# Shaping a minibinder against a HigB toxin

How can a small helical protein grip a surface that mixes charged side chains, hydrophobic ones and exposed backbone? Each gives up water on binding and needs a suitable partner in return. That is the problem posed by this site on a HigB family toxin, from a type II toxin-antitoxin system of Hyphomicrobiales.

Target: MIVIDRRVLQEFVDSLDEMGVQLAASSALSAWMEEVGRASWTSIGEVKSLYPTARTLSGEHIVFNILGTDYCLDVKVDFEKGIVWTKWIGTPDEHNRTYGTGN

Starting binder, 94 residues: SRAASRAILRRAIRRVERGGAGYLRLAVMFFRLREGAKAAKELAARLGPEDKRVFDLIPDFMTEEDTKRLSRIRSLGELERFMHSFFKRALARL

Co-folded model of the target and the binder:
């Protein structure tokens, strides 16, 4: 897969107030991007098999846990082209306020 | 680094404005990204160091809207305007 709009992730890291928190988030997101960059996902079923805690929202959105349960990363996926768009990242509380307590 | 990324984006703008081989190599990057991950990875394996630095940076700034605009481009003139706008917007967002 190729991850695009990666500035969303960097802007999130830059918004964090503490350098130790920034380094932890940056490290976890870099590991996620590297894993995804090596992957060739063909379906949502495959993604959930590889990431059991991942959730699907309506449409083509997948939500990953980053740094345990510290952050939610919302992406959109084109499986045919192998493209992953980074749509949003934040805390589970912020995510729940936006989408409620789905699942 | 932020300063290194700024220098790369400024050079890319100059390449678009200057035209020629440097412009055409940038155009190929956007065409391969439009095709998808397989095409983009095949190109990345063949790029020289300077072009690889630009190519590695483009996905950081490319939005879903940019992807849609790129899919609609039908001429090199449209691509030139898109690339020029893209690199200027990326530099401003940095």
């Amino acid at each position: 897969m190729i991850v695009i709009d990666r500035r969303v992730l960097q802007e999130f890291v830059d918004s964090l107030d503490e350098m130790g928190v920034q380094l932890a988030a940056s490290s976890a997101l870099s590991a996620w991007m590297e894993e995804v960059g090596r992957a060739s996902w063909t379906s949502i079923g495959e993604v959930k098999s590889l990431y059991p805690t991942a959730r699907t929202l309506s449409g083509e959105h997948i939500v990953f846990n980053i740094l345990g349960t510290d952050y939610c990363l919302d992406v959109k996926v084109d499986f045919e082209k192998g493209i992953v768009w980074t749509k949003w990242i934040g805390t589970p509380d912020e995510h729940n306020r936006t989408y409620g307590t789905g699942n | 680094s932020r300063a290194a990324s700024r220098a790369i984006l400024r050079r890319a703008i100059r390449r678009v404005e200057r035209g020629g081989a440097g412009y055409l190599r940038l155009a190929v990057m956007f065409f391969r990204l439009r095709e998808g991950a397989k095409a983009a990875k095949e190109l990345a394996a063949r790029l020289g160091p300077e072009d690889k630095r630009v190519f590695d940076l483009i996905p950081d700034f490319m939005t879903e809207e940019d992807t849609k605009r790129l899919s609609r481009i039908r001429s090199l003139g449209e691509l030139e305007r898109f690339m020029h706008s893209f690199f200027k917007r990326a530099l401003a967002r940095l």

All structures and binding outcomes here are computed, and none has been measured. Each variant is built on and compared with the reference, the best design so far.

## Variant 1

Does E64R+R93Q improve binding over the reference?

Prediction: No, binding declines.

In the reference, Glu64 on helix 5 forms salt bridges with target Lys76 and Lys87, and Arg93 on helix 6 with target Asp5 and Glu11. The variant has no reliable pose. Reversing one charge and removing the other probably spoils both pairings.

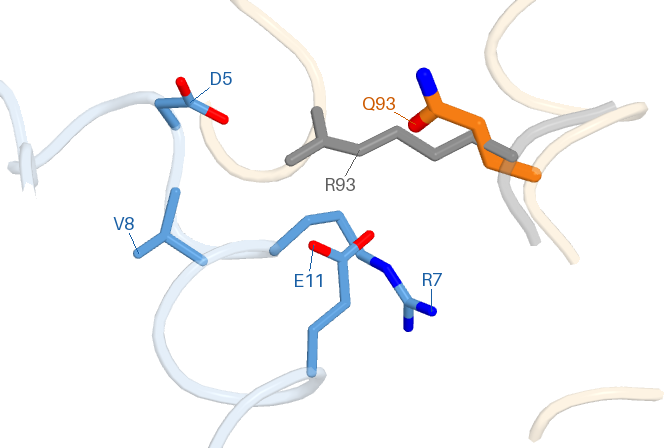
R93Q on the reference pose near target Asp5, Arg7 and Glu11, with the old side chain gray, the new one orange and target residues blue. Each close-up shows one of several predicted models, with close polar atoms joined by dashes; only those that persist from model to model count as bonds in the text.

## Variant 2

Is P59L affinity-enhancing, affinity-reducing or affinity-neutral?

Prediction: Affinity-enhancing.

Pro59 on helix 4 packs against target Ile4 and makes backbone hydrogen bonds with target Asp5 and Arg6. Leucine keeps the Asp5 bond and packs against Ile2 and Arg6 instead. Its longer hydrocarbon chain plausibly covers this hydrophobic patch better. This variant becomes the reference.

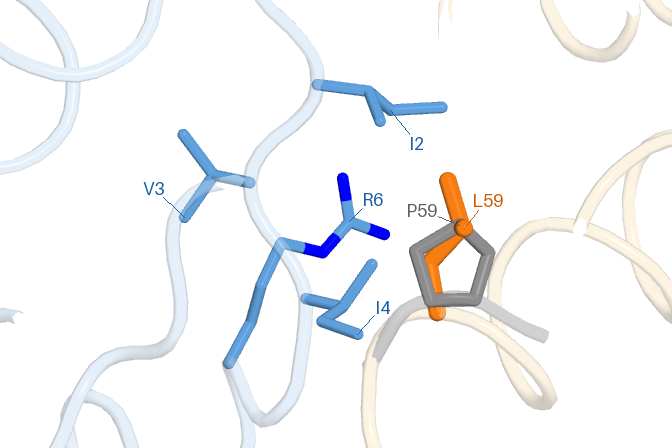
P59L beside target Ile2, Val3, Ile4 and Arg6.

## Variant 3

Is A37R+L94R a stronger binder than the reference?

Prediction: No, much weaker.

Ala37 on helix 3 nestles against target Met1, Ile2 and Gly82, while terminal Leu94 only grazes target Arg7. No dependable pose emerges. Arginine may be too bulky for the first site, though the second substitution could contribute.

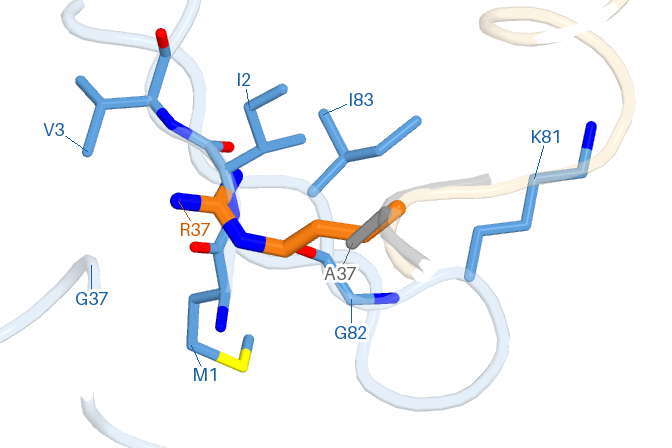
A37R on the reference pose near target Met1, Ile2, Lys81 and Gly82.

## Variant 4

How does D60Y+E64D alter the interaction?

Prediction: It is diminished.

Asp60 on helix 4 forms a salt bridge with target Arg6, which tyrosine cannot replace. Aspartate at 64 keeps the charge but may fall short of the target's lysines. With the pose uncertain, both explanations remain inferences.

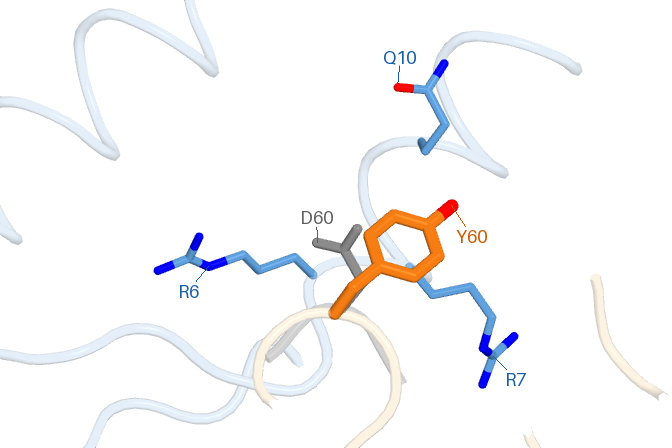
D60Y near target Arg6, Arg7 and Gln10.

## Variant 5

Would ordering V54A+D56E give us a better binder?

Prediction: Yes, a better binder.

On helix 4, position 54 has no lasting target contact with either residue. Glu56 keeps the backbone hydrogen bond and salt bridge that Asp56 makes with target Arg6. The unchanged contacts leave the gain unexplained. Both substitutions enter the reference.

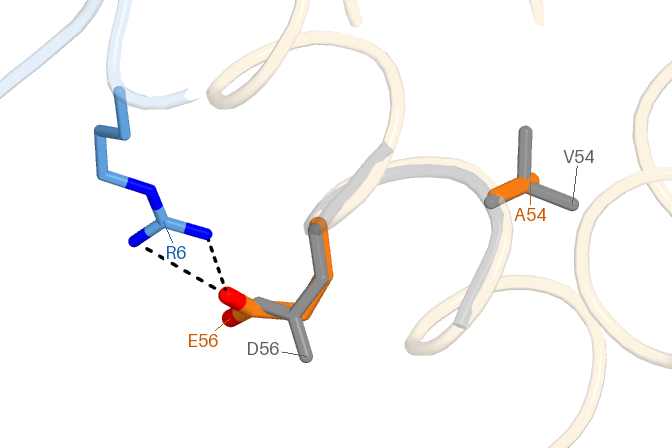
D56E and V54A with target Arg6.

## Variant 6

Compared with the reference, does E35K+D60E bind better?

Prediction: No, binding declines.

Position 35 on helix 2 just brushes target Lys81, before and after. Glu60 retains its backbone bonds but moves its salt bridge from target Arg6 to Arg7, and binder Ala37 loses its packing on target Met1. The longer acid may fit less well, although it is not tested alone.

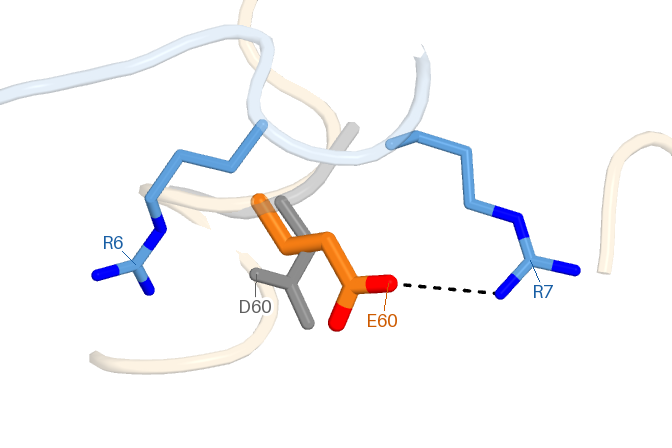
D60E beside target Arg6 and Arg7.

## Variant 7

How would you categorise the effect of R53A+K68E on affinity?

Prediction: Affinity-enhancing.

Neither position, on helices 4 and 5, holds a steady target contact before or after. Less positive charge might suit a site rich in arginine and lysine, but no contact demonstrates this. The pair is carried forward.

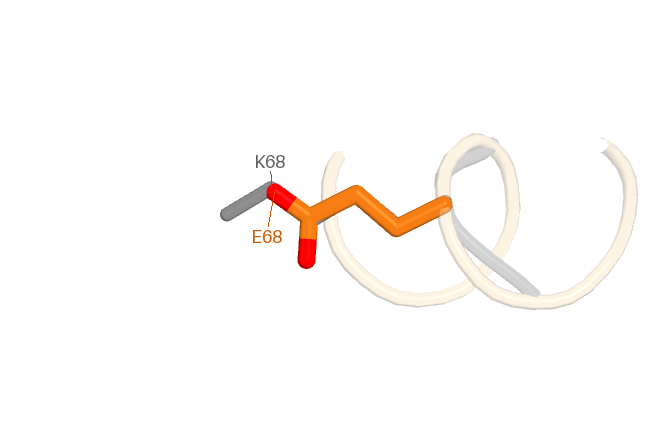
K68E, with no target residue close enough to draw.

## Variant 8

Does S5A+A44E bind more strongly than the reference?

Prediction: No, more weakly.

These positions, on helices 1 and 3, engage the target in neither design, so contacts do not explain the loss.

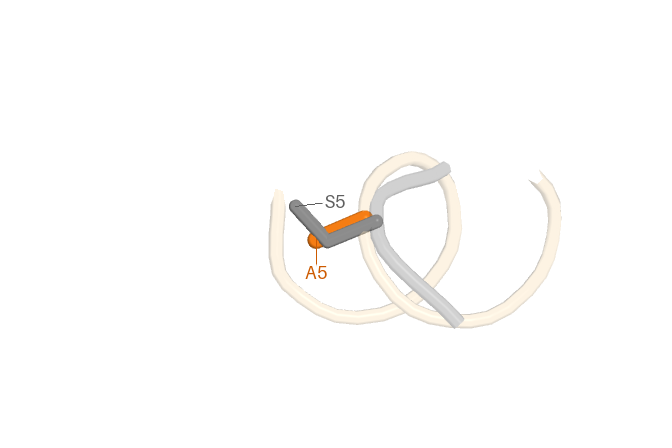
S5A, with no target residue within drawing range.

## Variant 9

What does F31E do to the interaction?

Prediction: It is diminished.

Neither side chain at this helix 2 position contacts the target consistently. Exchanging an aromatic ring for a charge may disturb the binder's own packing.

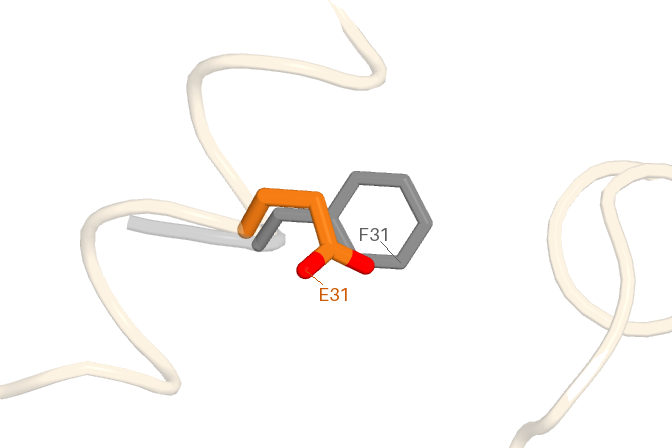
F31E, with no target residue near enough to show.

## Variant 10

Would F31E+R69E be a better binder to order?

Prediction: No, a worse one.

Position 69 on helix 5, like 31, lacks stable target contacts in both designs. F31E already loses on its own, and removing a positive charge elsewhere fails to rescue it.

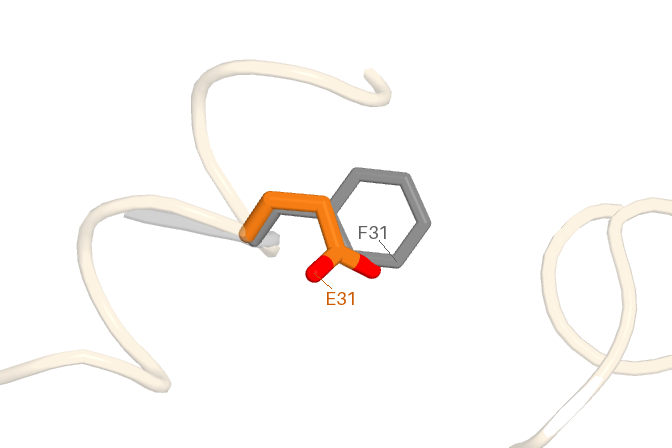
F31E, again with no target residue in range.

## Variant 11

Does binding improve with L43Y+K52R?

Prediction: No, it declines.

Position 43 on helix 3 gains an aromatic ring, and position 52 on helix 4 stays positive. Neither has a persistent target contact before or after, leaving the cause unclear.

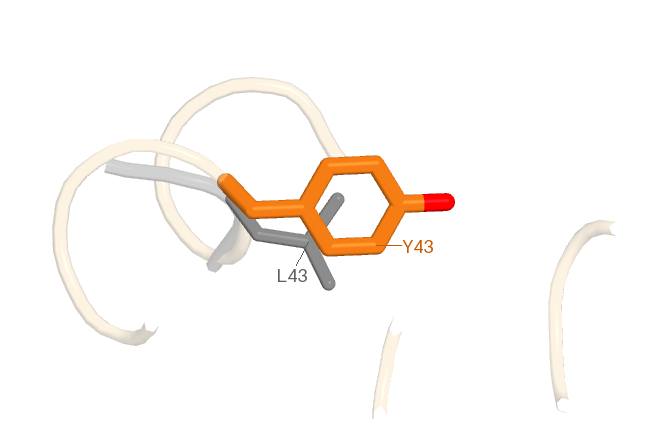
L43Y, with no target residue close enough to draw.

## Variant 12

Does L33K+F61W enhance affinity, reduce it or leave it alone?

Prediction: Strongly affinity-reducing.

Leu33 on helix 2 lightly touches target Ile4 and Ile83, whereas lysine grazes target Lys81. Trp61 packs against target Arg7 as Phe61 does. Binder Phe30 gains packing on target Ile2, Ile4 and Ile83, but binder Arg34 loses its bond to Lys81 and Ala37 its contact with Met1. A charge beside the hydrophobic patch may shift the fit.

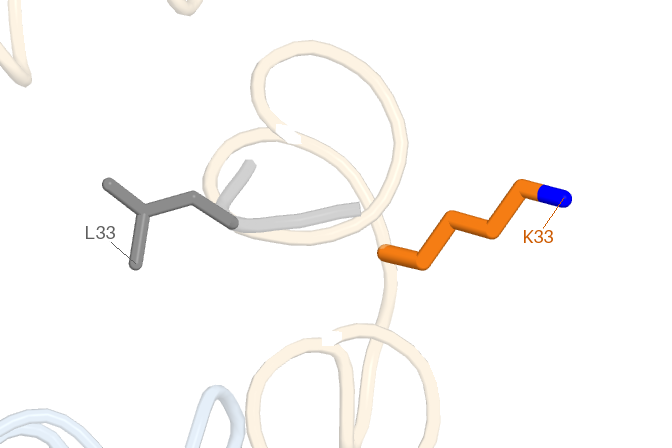
L33K, with the old binder laid onto the new pose and no target residue in range.

## Variant 13

Is L43Y+L76P stronger than the reference?

Prediction: Yes, stronger.

Neither position 43 nor loop position 76 has a steady target contact, before or after. Proline might stiffen the loop, but since L43Y loses with one partner and wins with another, its own role is unresolved. This variant becomes the reference.

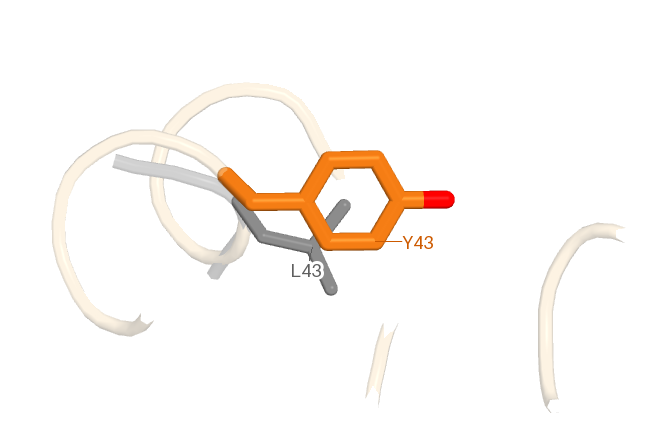
L43Y, with no target residue near enough to show.

## Variant 14

How does the interaction respond to L59F+L94K?

Prediction: It is greatly diminished.

Leu59 now packs against target Ile2, Ile4 and Arg6. Phenylalanine keeps that packing and the backbone bond to Asp5, but loses the one to Arg6, perhaps because of its bulk. Lys94 gains a backbone hydrogen bond to target Arg7, yet puts a like charge nearby. Either could be responsible.

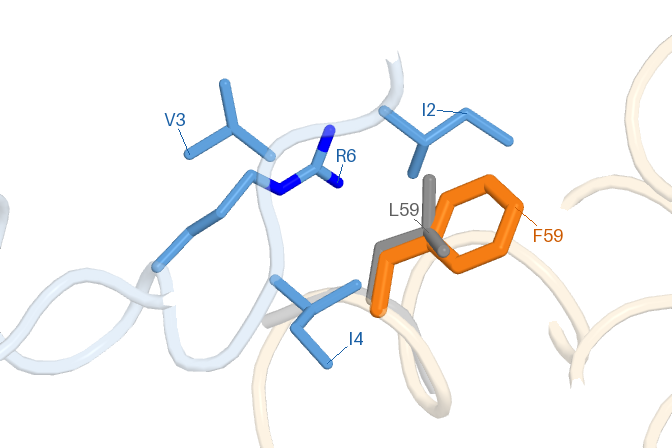
L59F beside target Ile2, Val3, Ile4 and Arg6.

## Variant 15

Would ordering E64R+L94F get us a better binder?

Prediction: No, a far worse one.

Glu64 packs against target Trp85 as well as pairing with Lys76 and Lys87, while Leu94 is marginal. As in variant 1, E64R accompanies an unresolved pose, suggesting repulsion from those lysines, though it is never isolated.

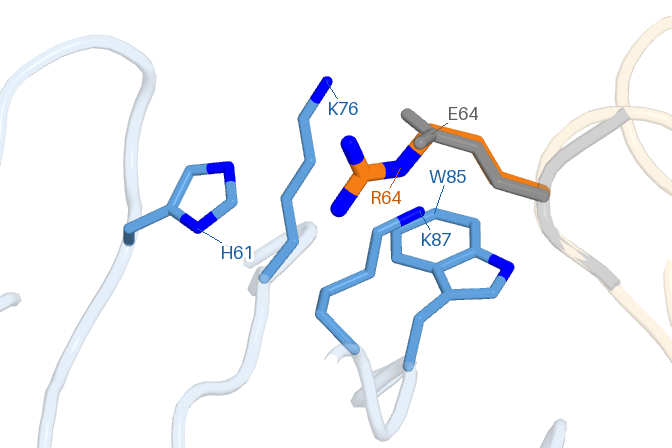
E64R on the reference pose near target His61, Lys76, Trp85 and Lys87.

## Variant 16

Is binding improved by E56R+L59N?

Prediction: No, it declines sharply.

No trustworthy pose is found. Arginine replaces an acid paired with target Arg6, and polar asparagine replaces the leucine covering target Ile2 and Ile4. Both are plausible mismatches.

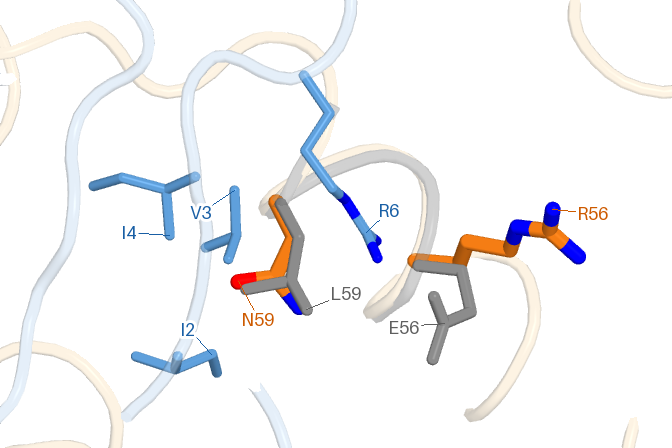
L59N and E56R near target Ile2, Val3, Ile4 and Arg6.

## Variant 17

In which affinity category does A37L+K41E belong?

Prediction: Strongly affinity-reducing.

Lys41 on helix 3 hydrogen-bonds to the backbone of target Met1 and Gly37 and packs against Ile2. Glutamate cannot donate those bonds, and leucine may crowd the neighbouring Ala37 site of the binder. The variant has no convincing pose.

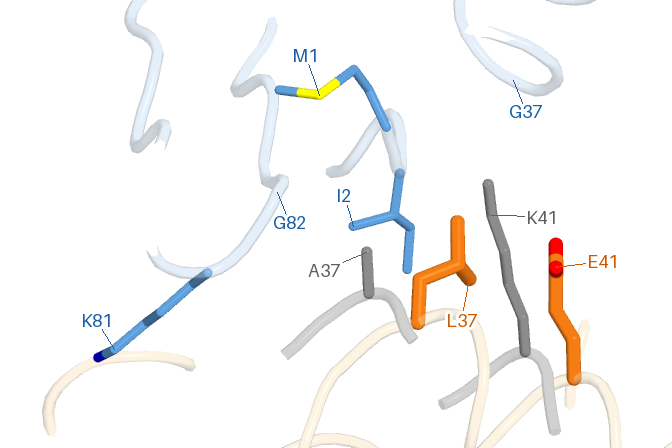
A37L and K41E near target Met1, Ile2, Gly37, Lys81 and Gly82.

## Variant 18

Is L33W+K41Y the stronger binder?

Prediction: No, much weaker.

Leu33 and Lys41 both lie against target Ile2 in the reference. Two large rings may overcrowd it, and tyrosine is unlikely to reproduce lysine's hydrogen bonds. The pose is again uncertain.

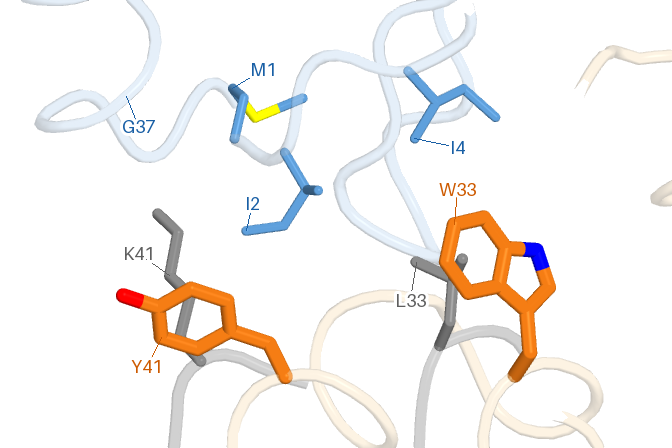
K41Y and L33W near target Met1, Ile2, Ile4 and Gly37.

## Variant 19

How does A37L+F55Y change the interaction?

Prediction: It is greatly diminished.

Leu37 keeps alanine's contacts, but Tyr55 on helix 4 only skims target Ile2, where Phe55 packs. Binder Lys41 loses its bond to target Met1, and Leu59 its packing on target Ile4. Added bulk or the new hydroxyl may pry the surfaces apart.

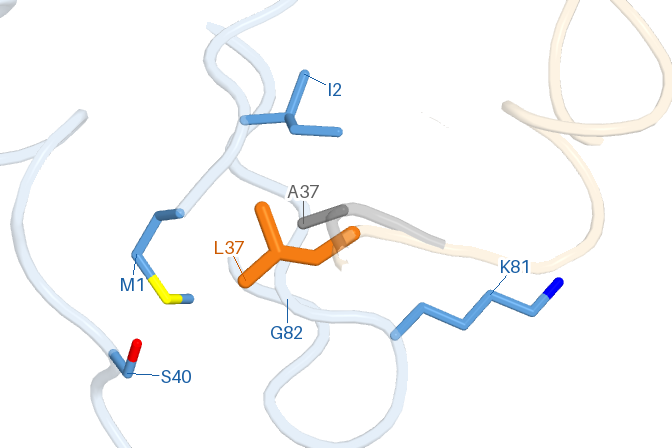
A37L near target Met1, Ile2, Ser40, Lys81 and Gly82.

## What does this target want?

The best design is variant 13, carrying L43Y, R53A, V54A, D56E, P59L, K68E and L76P. It has a confidently modelled interface and is predicted to bind far better than the start.

Final binder: SRAASRAILRRAIRRVERGGAGYLRLAVMFFRLREGAKAAKEYAARLGPEDKAAFELILDFMTEEDTERLSRIRSPGELERFMHSFFKRALARL

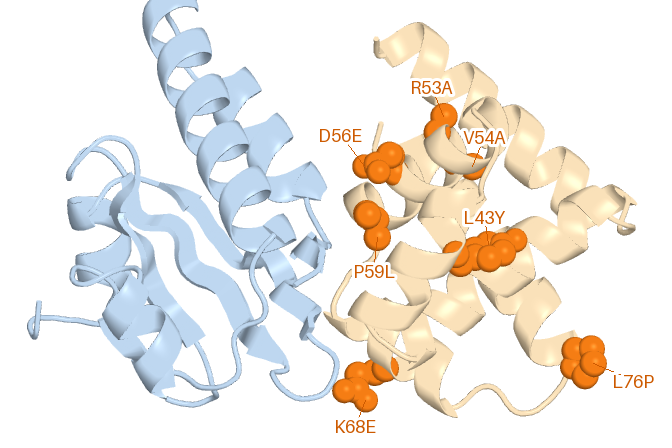
The final complex, with the target pale blue, the binder pale orange and side chains that differ from the start as orange spheres.

The predictions favor close hydrophobic cover for the target's N-terminal strand. Binder Leu33, Ala37, Phe55 and Leu59 gather around target Ile2, with Leu59 and Met62 against Ile4. Keep 37 small and 59 aliphatic; P59L is the only gain traced to a single substitution. Binder residues 59, 60 and 62 also supply backbone hydrogen bonds along target Asp5 to Arg7.

Around this core, the predictions favor complementary polar groups: Glu56 and Asp60 for target Arg6, Glu64 for target Lys76 and Lys87, Arg93 for target Asp5 and Glu11, and Lys41 as a donor to the target backbone.

They argue against reversing these charges, crowding target Ile2, or putting an acid in place of binder Phe31. Most of these warnings come from paired substitutions, so they describe the preferred pattern more securely than the cost of any one change.